The target was an N-acetyltransferase domain-containing protein.

Target sequence: MTEIRTPRLLLRRWTDDDLVPMADINADPEVMRWIGDGSVRDLEQTAEDIENWEEEWDEEGFGLFAVELLASGELIGFAGLSVPEFQPAGVPDVQISWRLGRPFWGQGYASEAAHATLEFALQDRGLDGVISITHLSNTASENISRKLGMDLASEVRHPVHKTPQHIHTIDLTEYEG

Starting minibinder sequence: MSEAERLRILRRRARKLARVLRRAGLNYLDADFFKEEARIFFSNNFSEEDLEEMFRIVEEESR

All structures and outcomes described here were predicted by a model rather than measured, and real binding may differ.

The first trial, N45Q, came out far ahead of the starting design in the prediction. N45, in a binder loop, had only grazed target Q87, whereas glutamine formed a hydrogen bond to its backbone. The extra methylene probably brought the amide within reach. Binder F41 also gained packing against target F86 and P159, and this variant became the reference, the design on which further mutations were made.

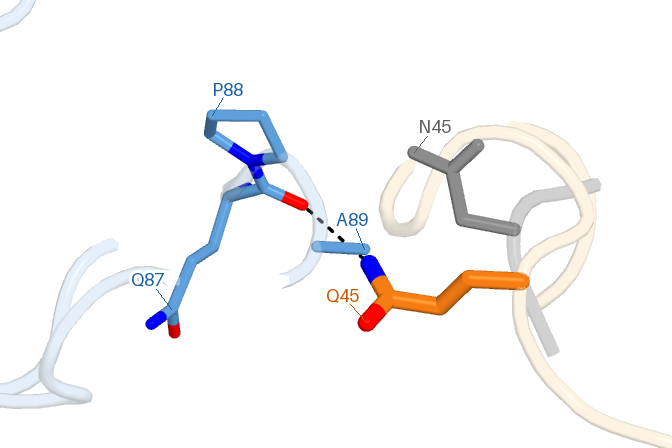
N45Q beside target Q87, P88 and A89, with the old side chain in gray, the new one in orange and target residues in blue. These views use one predicted model apiece and draw its polar contacts as dashes; the discussion ignores those that don't recur across predictions.

At the same position, Q45W was predicted to bind more weakly than the reference. Tryptophan rested against target A89 but gave up the hydrogen bond to the Q87 backbone, and binder F41 lost its contact with target F86. A broad aromatic surface was apparently a poor exchange for a well-placed polar group, and Q45 was retained.

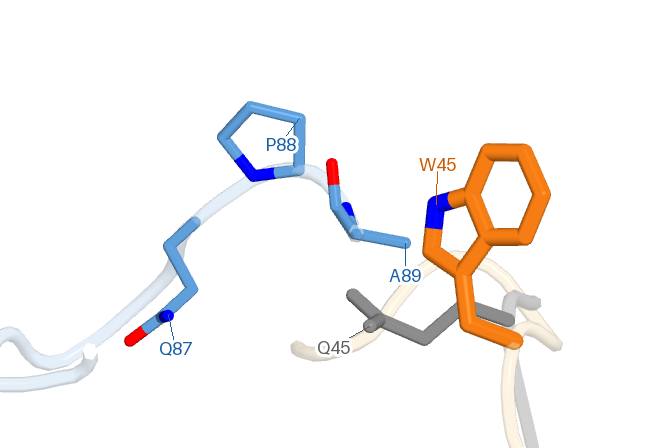
Q45W with target residues Q87, P88 and A89.

In the third trial, R12S in the binder's first helix was expected to hurt binding. Arginine had lain against target V83 in the reference, and serine replaced that contact with a hydrogen bond to target E60. Serine may have been too small to cover the nonpolar valine as well. The mutation was not kept.

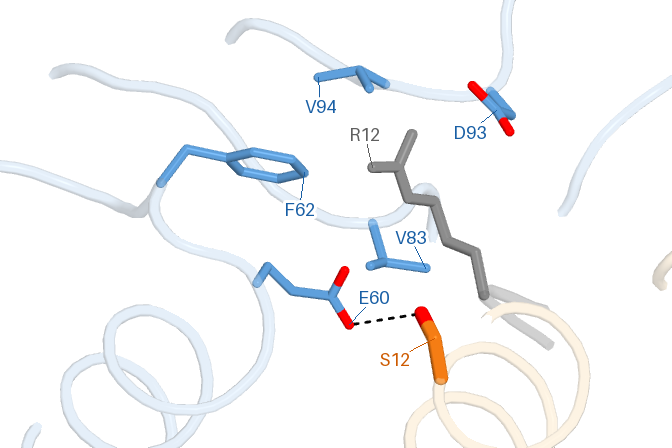
R12S among target residues E60, F62, V83, D93 and V94.

Further along that helix, R23E was predicted to boost binding. The charge reversal exchanged a salt bridge with target E48 for one with target R41. Although E23 now lay near the like-charged E48, binder R19 took over as that residue's salt-bridge partner. Pairing with both the basic and the acidic residue plausibly outweighed the repulsion, and R23E joined N45Q in the reference.

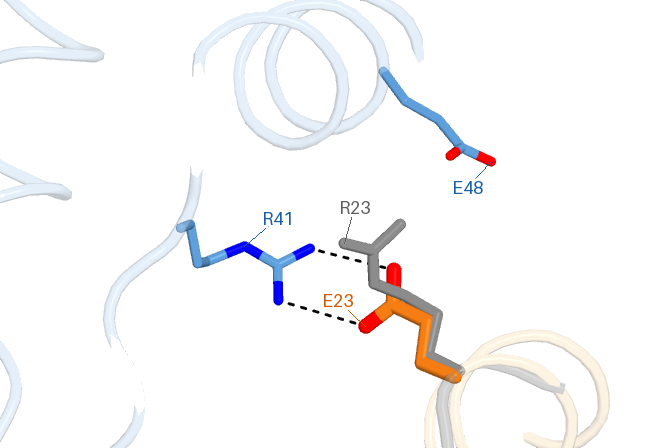
R23E with target R41 and E48, the old binder superimposed on the new pose.

F41W, in the second helix, fell far behind in the prediction. Phenylalanine had nestled against target F86, H158, P159 and V160, with a main-chain hydrogen bond to Q87. Tryptophan preserved these contacts and added target E85, but binder L26 lost its packing on V160, F42 its packing on F86, and S43 its hydrogen bond to A89. The larger ring may have displaced its neighbors, and it was rejected.

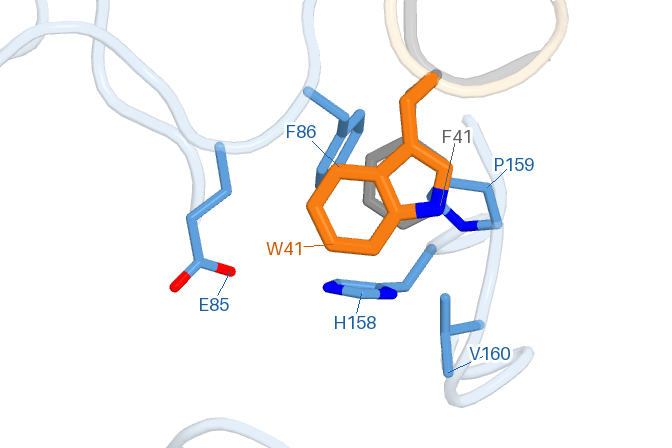
F41W against target E85, F86, H158, P159 and V160.

With R8E, the sixth trial, the design was much less likely to bind, by the model. R8, early in the first helix, had formed a salt bridge with target E60, while glutamate found no stable partner. The bridges from binder R11 to target E55 and from binder R12 to target E59 also disappeared. A negative charge was presumably repelled by this acidic target helix, so R8 stayed.

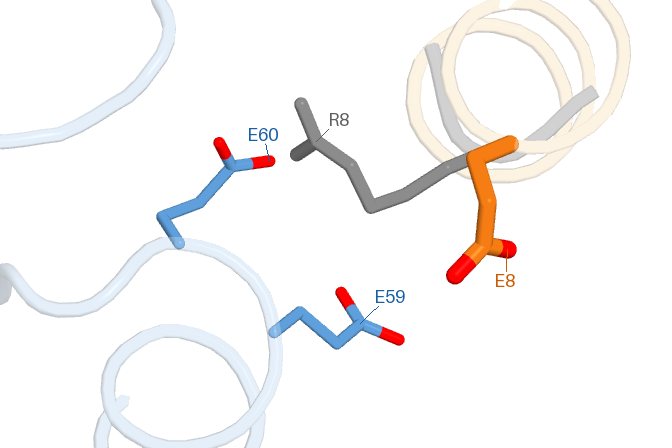
R8E near target E59 and E60.

The loop mutation S43M was predicted to diminish binding sharply. Serine had hydrogen-bonded to the backbone of target Q87 and A89 while sitting against P88 and A89. Methionine made only glancing contact with this stretch, probably because its side chain has no hydrogen-bond donor to offer the exposed main chain. The reference was unchanged.

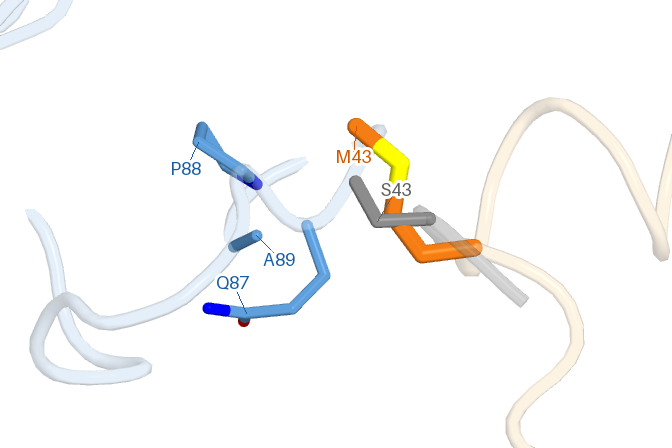
S43M alongside target Q87, P88 and A89.

The eighth trial, F41L, gave a design predicted to bind much more weakly. Leucine kept the main-chain bond to target Q87 and the packing on F86, P159 and V160, but no longer reached H158. Some first-helix contacts shifted as well. Taken with F41W, this suggested that the site depended on the size and flat shape of phenylalanine as well as its hydrophobicity, and F41 was retained.

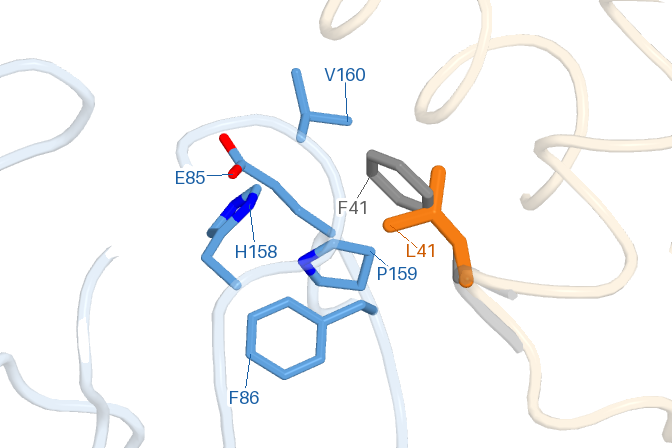
F41L against target E85, F86, H158, P159 and V160.

R12T came out ahead in the prediction. In the reference at this stage, R12 lay against target E56 and V83 and formed salt bridges with E59 and E60. Threonine gave up those bridges but hydrogen-bonded to E60 and packed against both E60 and V83, while binder R13 gained a salt bridge with target D93. A compact side chain bearing both a hydroxyl and a methyl group seemed to suit this partly polar, partly nonpolar spot. The reference now carried N45Q+R23E+R12T.

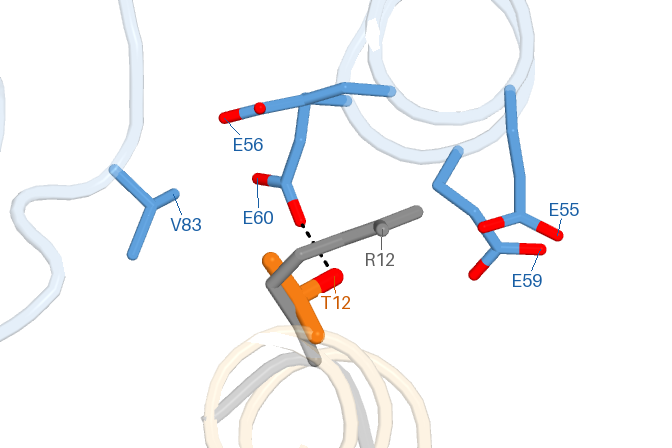
R12T with target E55, E56, E59, E60 and V83.

In the tenth trial, I40E in the second helix was expected to hurt binding severely. Both isoleucine and glutamate touched target P159, so the direct contacts did little to explain the size of the effect. Placing a carboxylate against a nonpolar proline ring may have been costly, and binder Q45 also lost its hydrogen bond to target Q87. The mutation was discarded.

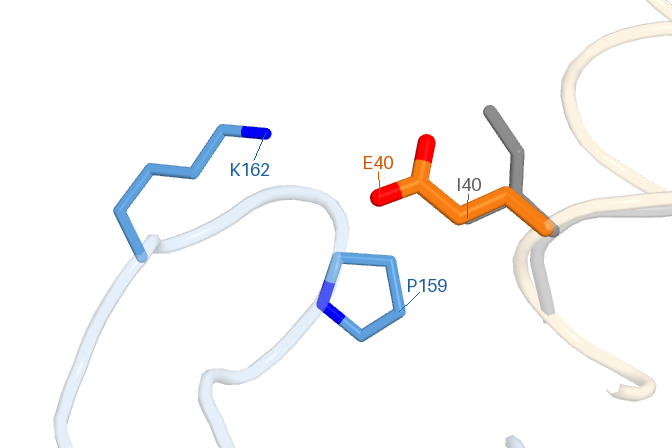
I40E with target P159 and K162.

E23I left the design far behind the reference in the prediction. Glutamate had formed a salt bridge with target R41, which isoleucine merely brushed. Removing the charge also ended the like-charge encounters with target E48 and D49, so the bridge appeared to be worth more than those repulsions cost. E23 remained in place.

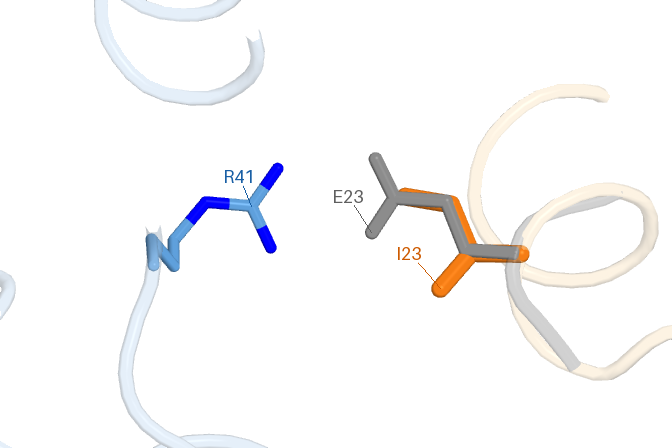
E23I beside target R41.

By the model, F42H at the end of the second helix made binding less likely. Phenylalanine had leaned on target E85, whereas histidine only skimmed E85, F86 and Q87, and binder K16 lost its own packing on E85. The smaller, more polar ring probably filled the space beside this target loop less well, and it was not adopted.

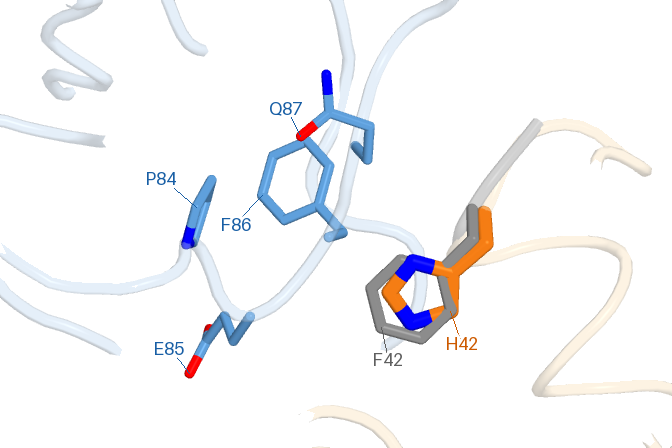
F42H with target P84, E85, F86 and Q87.

The thirteenth trial, T12S, was predicted to diminish binding. Serine preserved the hydrogen bond to target E60 but lost threonine's packing against E60 and V83. Because the two residues differ only by a methyl group, this comparison pointed to that group as important, in agreement with the earlier R12S result. T12 was kept.

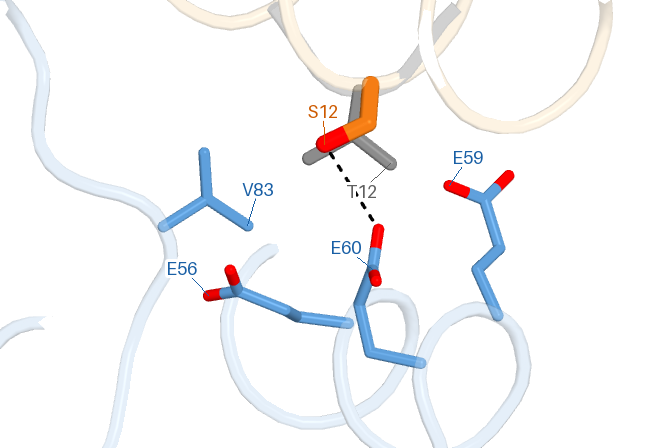
T12S with target E56, E59, E60 and V83.

K16H, in the middle of the first helix, was predicted to bind far more weakly. Lysine had linked the target's acidic helix to the neighboring loop, forming a salt bridge with E56, hydrogen-bonding to the V83 backbone and lying along V83 and E85. Histidine engaged only E85, through packing and a backbone hydrogen bond. Being shorter and mostly uncharged, it presumably could not span both surfaces, and the reference kept K16.

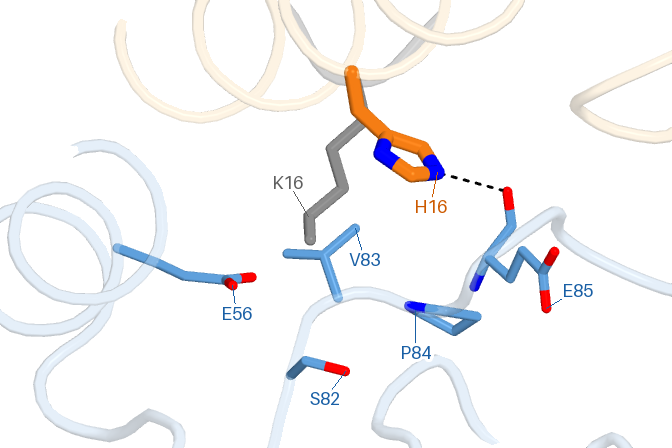
K16H among target E56, S82, V83, P84 and E85.

Q45R came out about level with the reference in the prediction. Like glutamine, arginine hydrogen-bonded to target Q87, and the rest of the interface was undisturbed. A long hydrogen-bond donor seemed sufficient at this loop position, with no evident benefit from the charge. Q45 was left as it was.

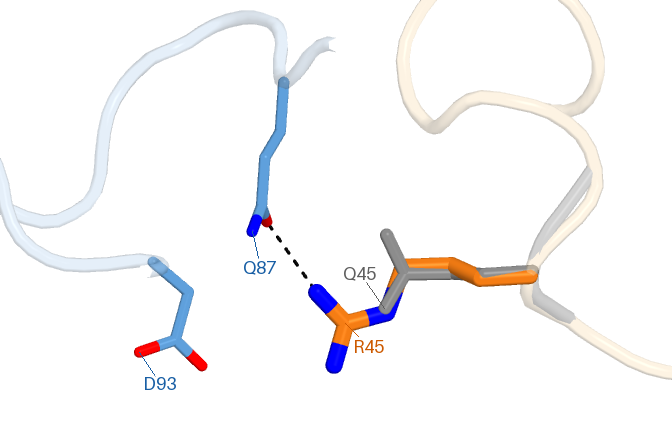
Q45R with target Q87 and D93.

S43Q was expected to make little difference to binding. Serine had hydrogen-bonded to the backbone of target Q87 and A89. Glutamine kept the A89 bond and rested against P88 and A89, while binder Q45 shifted to bond with the Q87 backbone. Set against S43M, this suggested that a longer side chain was tolerated provided it could still hydrogen-bond. The reference retained S43.

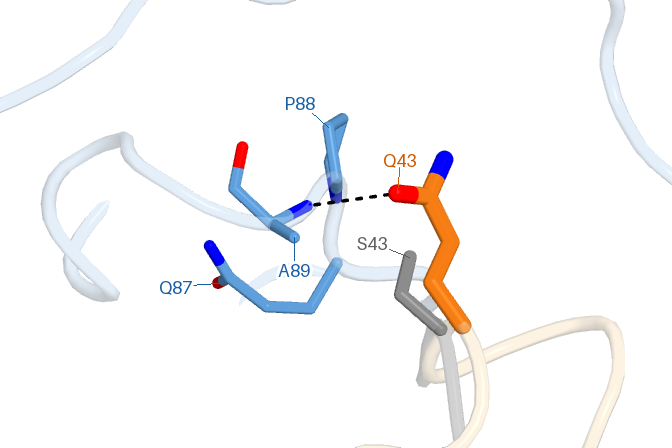
S43Q alongside target Q87, P88 and A89.

The best design overall was therefore N45Q+R23E+R12T, which came out far ahead of the starting design in the prediction and had a confidently modelled interface.

Final sequence: MSEAERLRILRTRARKLARVLREAGLNYLDADFFKEEARIFFSNQFSEEDLEEMFRIVEEESR

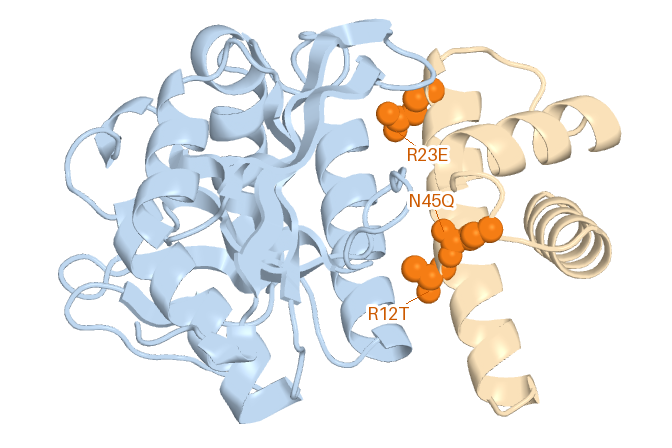
The whole final complex, with the target in pale blue, the binder in pale orange and the mutated side chains T12, E23 and Q45 as orange spheres.

Taken together, the predictions favored a binder whose first helix presented mostly positive charge to the target's acidic surface. Binder R8 paired with target E60, and K16 linked target E56 to the V83 backbone. Binder R11, R13, R15, R19 and R22 formed further salt bridges, although they were not varied. Arginine was not preferred everywhere, however. Position 12 did best with threonine, which could both hydrogen-bond to target E60 and cover V83, and position 23 did best with glutamate facing target R41.

On the second helix, the predictions favored closely fitted nonpolar side chains: I40 on target P159, F41 against target F86 and H158 to V160, and F42 on target E85. In the following loop they favored hydrogen-bond donors able to reach target Q87 or A89, namely serine or glutamine at binder position 43 and glutamine or arginine at 45. The choices to avoid, by the model, were glutamate at 8 or 40, serine at 12, histidine at 16 or 42, a larger or smaller hydrophobic residue at 41, the shorter asparagine at 45, and hydrophobic replacements for the polar residues at 23, 43 and 45.